# Editing a minibinder against a bacterial DUF5678 domain-containing protein

Target sequence: MQTMSMSSDFDLTAFAEKAERIYAERYKADFEKLYHGKIVAIEPESGECFLGDSKMAAAISAKKRFPGGVFHFIRVGHQAMYKRR

Starting binder: DKEKREKLKKTARRILDIFKRLEKEPPPDEKDLEELISLLRESFREHDTKQAKHMFKNLFRLAEKIKKNKSKDGVEEAIEDIKIFRFLLFPDD

Backbone model:
Amino acid sequence: MQTMSMSSDFDLTAFAEKAERIYAERYKADFEKLYHGKIVAIEPESGECFLGDSKMAAAISAKKRFPGGVFHFIRVGHQAMYKRR
Amino acid sequence: DKEKREKLKKTARRILDIFKRLEKEPPPDEKDLEELISLLRESFREHDTKQAKHMFKNLFRLAEKIKKNKSKDGVEEAIEDIKIFRFLLFPDD
Repeated sequence: MQTMSMSSDFDLTAFAEKAERIYAERYKADFEKLYHGKIVAIEPESGECFLGDSKMAAAISAKKRFPGGVFHFIRVGHQAMYKRR
Repeated sequence: DKEKREKLKKTARRILDIFKRLEKEPPPDEKDLEELISLLRESFREHDTKQAKHMFKNLFRLAEKIKKNKSKDGVEEAIEDIKIFRFLLFPDD
């Protein structure tokens, strides 16, 4: 019964929580004032972020800096107004 | 490894095609969802790339939610995320 072993050495929950913490601590206050509705790609190991008008735009910028990176995406402001996720 | 890379590329396309079918169906087809969940589970075990593991796990959680809730919530976002994944790993070759 190991059909649900989708956990891996890479912990998605810890990854997302770290990225969300970095965003909240470092970027959220300023970005909500300046960049409402933009997409932010967070690279959690470095703490760097990349803004774009879409997930793809943010991903393009992030890939230039971190070609092999894994990123967490956040929408500035009203994330999931009526959808929560 | 070229063989693993090509296999991953094919797998990402299959997953994308299934999500596109789900998007077009009024209620999500249970057979498509079962195919998707099985493919995601196999793909997660088979591929070791961080980006692949990240994508497959997120899509697996979504597919289970769609099946449980019988809703298409998140399907459009999943299609976008798979396209981003393909861009990040297989840029225009």

All structures and outcomes here come from computation, and none has been measured by experiment.

## Lys50 to Leu

In the starting design, our first reference, Lys50 sits on the binder's third helix and rests against the target's Val70. Binding under Lys50 to Leu is predicted to improve.

Leucine keeps Val70 and also reaches the target's Phe15. The binder settles into a different position, with its Lys53 now against the target's Leu12. A branched hydrocarbon probably suits these nonpolar neighbors better than a chain ending in a charge. This variant becomes the reference.

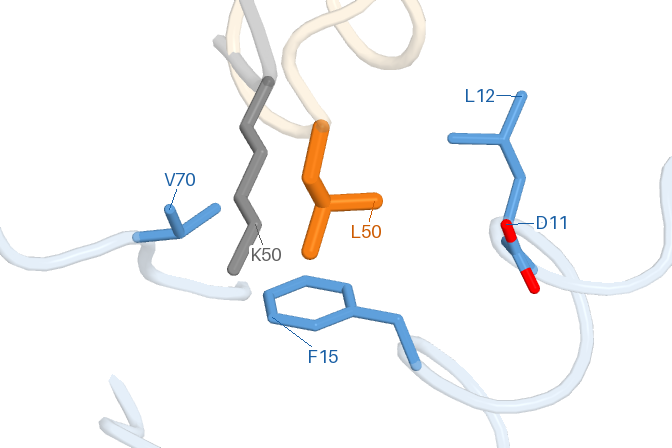
Lys50 to Leu near the target's Leu12, Phe15 and Val70, with the old side chain in gray, the new one in orange and target residues in blue. Here and below, any dashes link polar atoms that lie close in one sampled model; the text goes by what most predictions agree on, which may be fewer bonds.

## Phe44 to Tyr

Phe44, on the binder's second helix, lies against the target's Leu12 in the reference. In a word, the prediction for Phe44 to Tyr is worse.

The tyrosine touches the target's Met6 instead, and the binder's Lys57 also loses Leu12. Leaving that leucine less covered may be the cost in this setting. The reference stays.

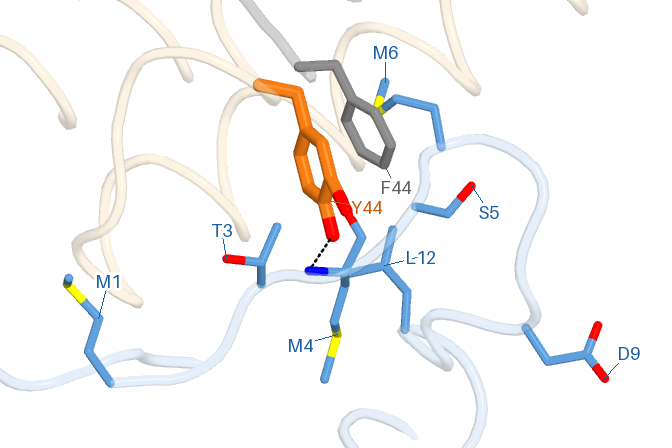
Phe44 to Tyr, with the target's Met6, Asp9 and Leu12 among the residues drawn.

## Phe56 to Ala and Asp81 to Tyr

The binder's Phe56, on the third helix, has no lasting contact with the target, while its Asp81, on the fourth, forms a salt bridge with the target's Lys55. Introduce both edits and you get a large decline in predicted binding.

The model cannot place this variant reliably. Tyrosine gives up the charge that paired with Lys55, and alanine could leave a hollow within the binder. Either or both may be responsible, and neither is kept.

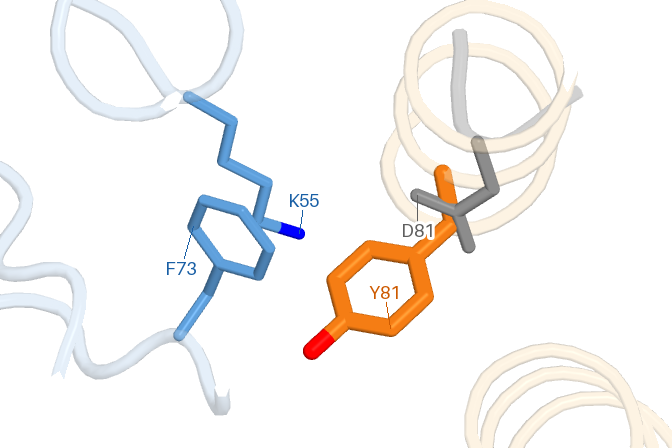
Asp81 to Tyr beside the target's Lys55 and Phe73.

## Arg45 to Leu and Glu80 to Tyr

Arg45, on the binder's second helix, makes no consistent target contact. Glu80, on the fourth, leans against the target's Lys55. Binding under this pair is predicted to be severely impaired.

No trustworthy arrangement of the complex emerges. Replacing an acid beside a lysine with a bulky ring is a plausible cause, but we cannot separate it from the edit at 45. Both are dropped.

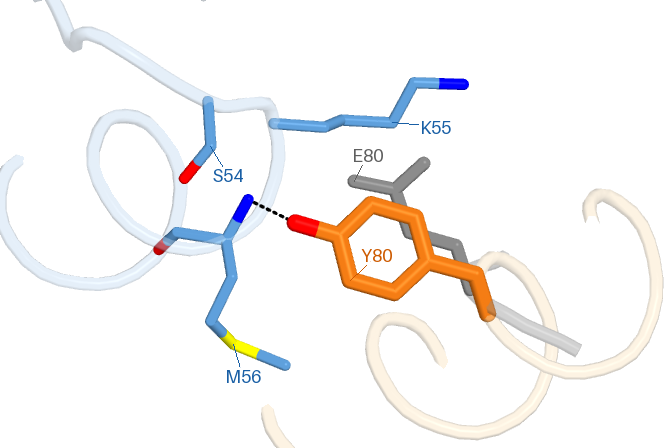
Glu80 to Tyr near the target's Ser54, Lys55 and Met56.

## Glu80 to Gln and Lys83 to Arg

Both edits fall on the binder's fourth helix, where Glu80 meets the target's Lys55 and Lys83 only grazes the target's Met56. The short verdict from the prediction is worse.

Gln80 loses touch with Lys55, and Arg83 still only grazes Met56. A backbone hydrogen bond to the target's Lys63 passes from the binder's Leu88 to its Phe87. Glutamine is nearly glutamate's shape without the charge, so lost attraction to Lys55 is a reasonable suspect, though arginine may contribute. The reference is unchanged.

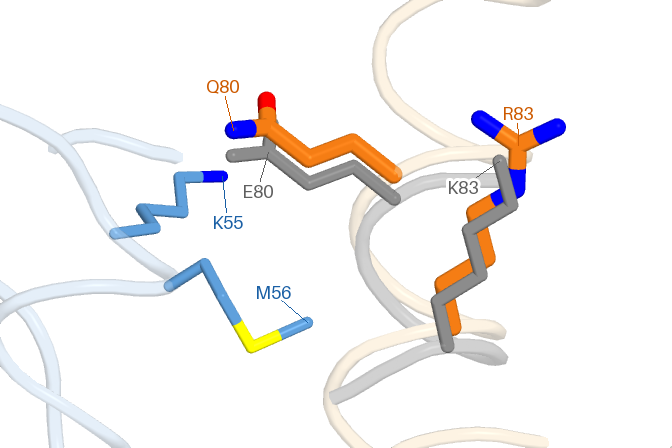
Glu80 to Gln and Lys83 to Arg beside the target's Lys55 and Met56.

## Glu80 to Gln and Ile84 to Lys

Here the edit at Glu80, next to the target's Lys55, is paired with one at the binder's Ile84, which sits a helical turn away against the target's Lys55 and Met56. Make these edits and predicted binding falls steeply.

The binder's placement becomes uncertain. The previous variant also carried Gln80 and suffered less, which casts suspicion on Lys84: it would bring a positive charge to a largely nonpolar spot beside Lys55. Neither edit goes forward.

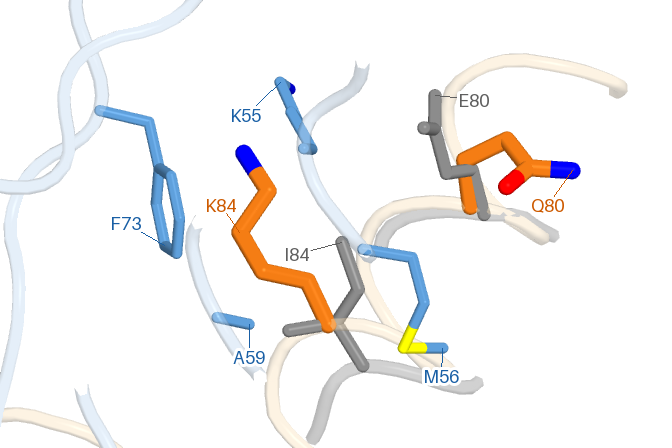
Ile84 to Lys and Glu80 to Gln, with the variant laid onto the earlier design's pose near the target's Lys55, Met56, Ala59 and Phe73.

## Phe44 to Trp and Leu50 to Ile

In the reference, the binder's Phe44 covers the target's Leu12, and its Leu50 meets the target's Phe15 and Val70. Binding under these edits is predicted to be greatly impaired.

Trp44 finds no stable partner, Ile50 keeps only Val70, and the repositioned binder loses its Lys53 contact with Leu12. Tryptophan may be too large, and isoleucine, which branches nearer the backbone than leucine, may be the wrong shape to reach Phe15. Their shares of the loss are unknown, and both are discarded.

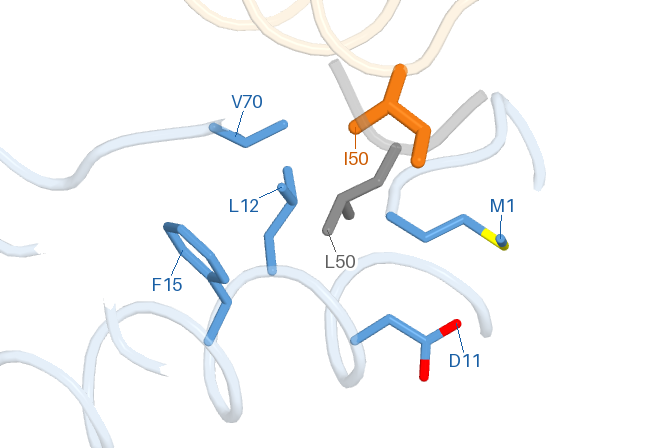
Leu50 to Ile near the target's Leu12, Phe15 and Val70.

## Phe44 to Met

This edit replaces the binder ring that lies on the target's Leu12 with a flexible, nonpolar chain. Summed up in a word, its predicted effect is negative.

Met44 holds no regular contact, and the binder moves. Its Pro91 leaves the target's Lys63, although its Phe87 gains a backbone hydrogen bond there. Nonpolar character alone seems insufficient at 44, where a flat ring may help. We keep the reference.

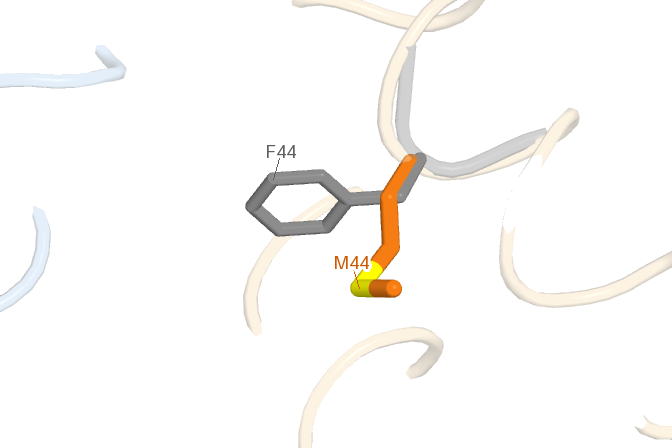
Phe44 to Met, with the old binder laid onto the new pose and no target residue close enough to be drawn.

## Phe44 to Tyr and Ile84 to Val

The binder's Phe44 touches the target's Leu12, and its Ile84 touches the target's Lys55 and Met56. Introduce these edits together and you get an improvement in predicted binding.

This time Tyr44 stays on Leu12 and hydrogen-bonds to the target's Asp9. Val84 keeps both neighbors and adds the target's Phe73. The binder's Glu80 gains a hydrogen bond to the backbone of Lys55, and its Phe87 reaches the target's Ala59.

Tyr44 alone was unfavorable, and Val84 is the only difference from that variant. Perhaps the smaller side chain lets the fourth helix sit closer, in a position that also suits tyrosine. Valine is not tested without Tyr44, and both enter the new reference.

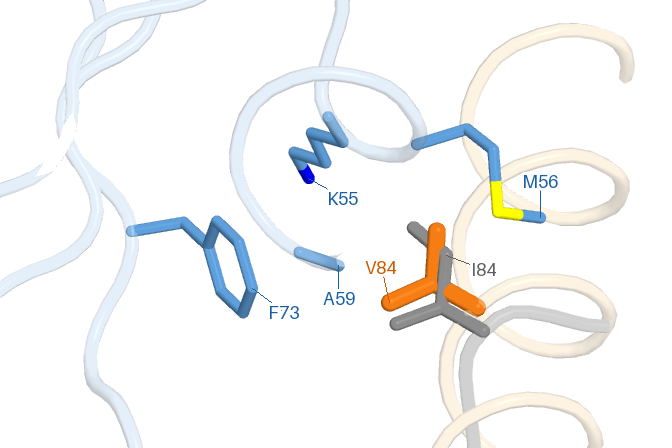
Ile84 to Val among the target's Lys55, Met56, Ala59 and Phe73.

## Val84 to Phe

The binder's Val84 nestles among the target's Lys55, Met56 and Phe73. Binding under Val84 to Phe is predicted to be badly impaired.

The model finds no dependable way to seat the binder. A site that accepts isoleucine and valine probably lacks room for a phenyl ring. Valine stays.

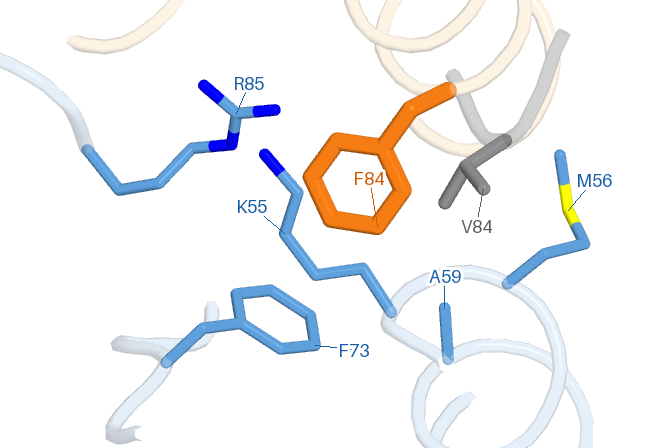
Val84 to Phe near the target's Lys55, Met56, Ala59 and Phe73.

## Phe87 to Leu

Phe87, on the binder's fourth helix, spans the target's Met56, Ala59, Ile60 and Lys63. The one-word forecast for Phe87 to Leu is worse.

Leucine retains Met56 and Ile60 but loses Ala59 and Lys63, although the binder's Val84 picks up Ala59. This stretch of target helix seems to need the ring's breadth, so Phe87 is retained.

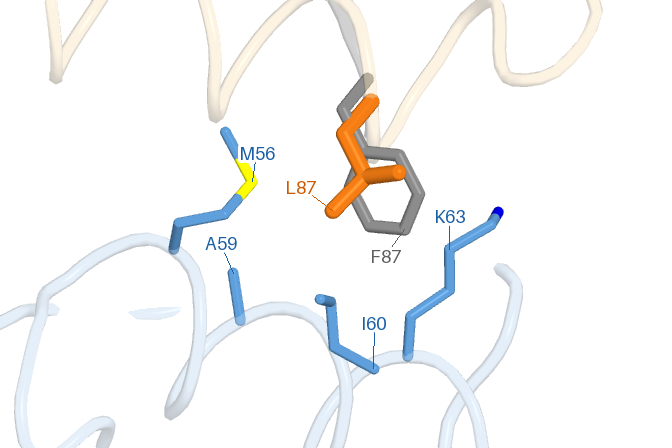
Phe87 to Leu against the target's Met56, Ala59, Ile60 and Lys63.

## Leu50 to Lys

The binder's Leu50 now touches the target's Leu12, Phe15 and Val70. Restore the original lysine and predicted binding declines.

Lys50 merely brushes Val70, the binder shifts, and its Tyr44 comes off Leu12. This mirrors the first variant and supports the inference that the patch prefers a nonpolar partner. Leucine remains.

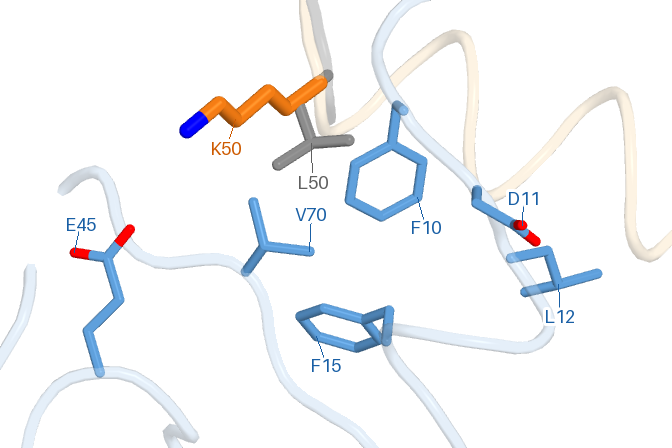
Leu50 to Lys near the target's Leu12, Phe15 and Val70.

## Arg41 to Ala and Arg45 to Lys

Neither of these arginines on the binder's second helix has a persistent target contact. Binding under the two edits is predicted to be essentially preserved.

The replacements do not engage the target either, which probably explains the tolerance. With no clear gain, the reference stands.

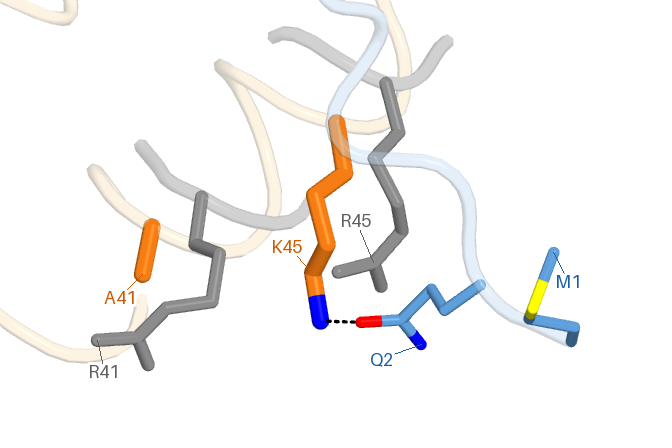
Arg45 to Lys and Arg41 to Ala, with the target's Met1 and Gln2.

## Glu42 to Lys and Phe56 to Leu

The binder's Glu42, on the second helix, and Phe56, on the third, both lack regular contact with the target. In brief, the prediction for this pair is much better.

Neither new residue engages the target, but other contacts change. The binder's Gln51 hydrogen-bonds to the backbone of the target's Phe71, and its His54 meets the target's Phe15 and hydrogen-bonds to the target's His72. The binder's Leu88 loses its backbone hydrogen bond to the target's Lys63.

The edits may adjust how the binder's helices fit together, though the contacts do not reveal a mechanism or which edit matters. Both are carried into the new reference.

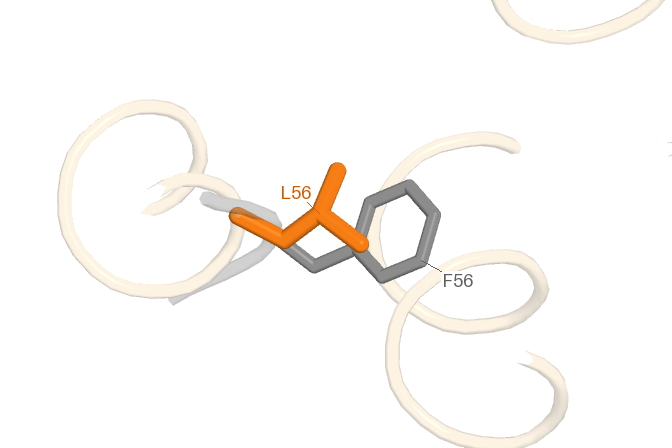
Phe56 to Leu, with no target residue close enough to be drawn.

## Leu50 to Phe and Phe87 to Val

The binder's Leu50 rests on the target's Phe15 and Val70, while its Phe87 covers the target's Met56, Ala59, Ile60 and Lys63. Introduce this pair and you get a sharp drop in predicted binding.

Phe50 keeps its neighbors and adds the target's Leu12. Val87 lies only against Met56, with a backbone hydrogen bond to Lys63. The binder moves, gaining some nonpolar contacts but losing the hydrogen bonds from its Gln51 and His54 and the salt bridge from its Glu77 to the target's Lys55.

Shrinking position 87 was costly before, and a ring at 50 may also displace the third helix. We cannot apportion the loss, and neither edit is kept.

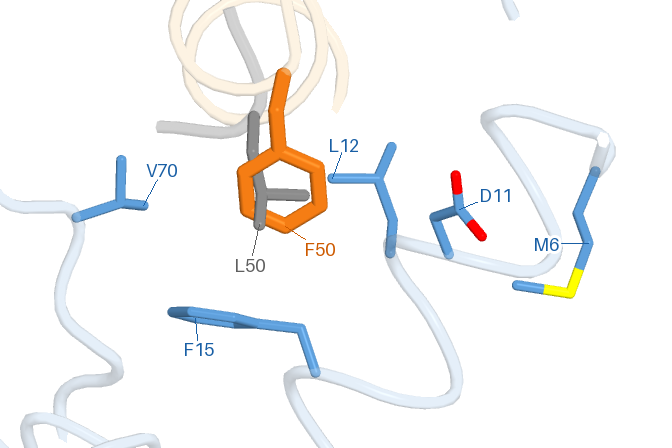
Leu50 to Phe near the target's Leu12, Phe15 and Val70.

## Gln51 to Leu

Gln51, on the binder's third helix, lies against the target's Val70 and hydrogen-bonds to the backbone of the target's Phe71. Binding under Gln51 to Leu is predicted to be strongly impaired.

Leucine keeps Val70, but its side chain cannot hydrogen-bond. The binder's His54 also loses its bond to the target's His72, and its Glu80 loses one to the backbone of the target's Met56. A new backbone bond from the binder's Phe87 to the target's Lys63 does not compensate. Glutamine's amide probably helps align the interface, and it stays.

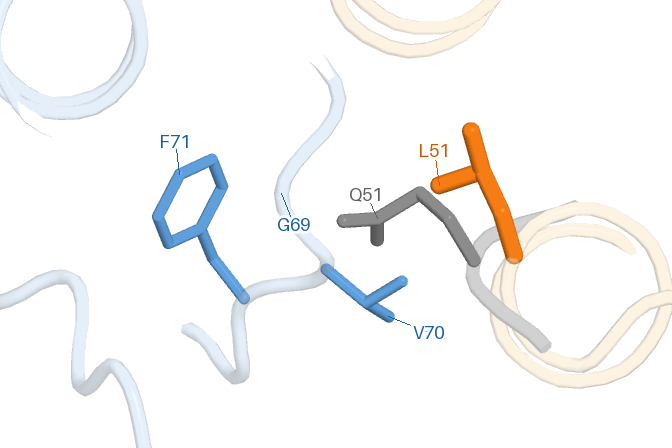
Gln51 to Leu beside the target's Gly69, Val70 and Phe71.

## What this target wants from a binder

The best design carries Glu42 to Lys, Phe44 to Tyr, Lys50 to Leu, Phe56 to Leu and Ile84 to Val. It is predicted to bind far better than the start, with a confidently modelled interface.

Final binder: DKEKREKLKKTARRILDIFKRLEKEPPPDEKDLEELISLLRKSYREHDTLQAKHMLKNLFRLAEKIKKNKSKDGVEEAIEDIKVFRFLLFPDD

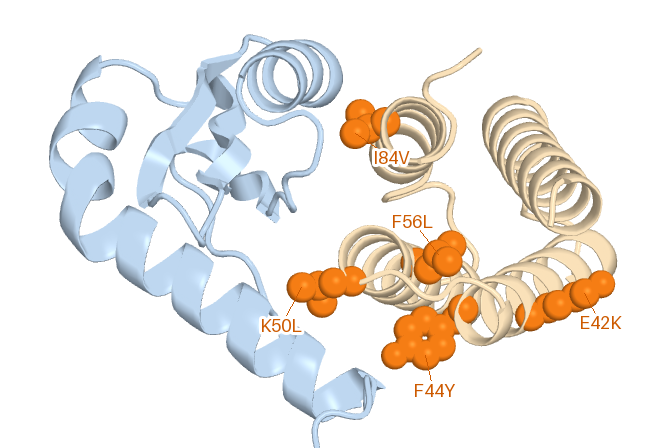
The final complex, with the target in pale blue, the binder in pale orange and side chains that differ from the start as orange spheres.

Over the target's Leu12, Phe15 and Val70, the predictions favor leucine at binder position 50 and a six-membered ring at 44, with tyrosine succeeding only alongside Val84. Nearby they favor polar partners: the binder's Gln51 for the backbone of the target's Phe71, and its His54, never itself edited, for the target's His72.

On the binder's fourth helix, they favor small, nonpolar valine at 84 against the target's Met56 and Phe73, and broad phenylalanine at 87 across the target's Met56, Ala59, Ile60 and Lys63. The binder's Glu77, Glu80 and Asp81 surround the target's Lys55 and appear worth keeping, although 80 and 81 changed only in paired edits and 77 is untested. Away from the interface, Lys42 and Leu56 are favored as a pair.

The predictions argue against lysine at binder position 50, bulk or positive charge at 84, smaller side chains at 87, methionine at 44, and losing the amide at 51.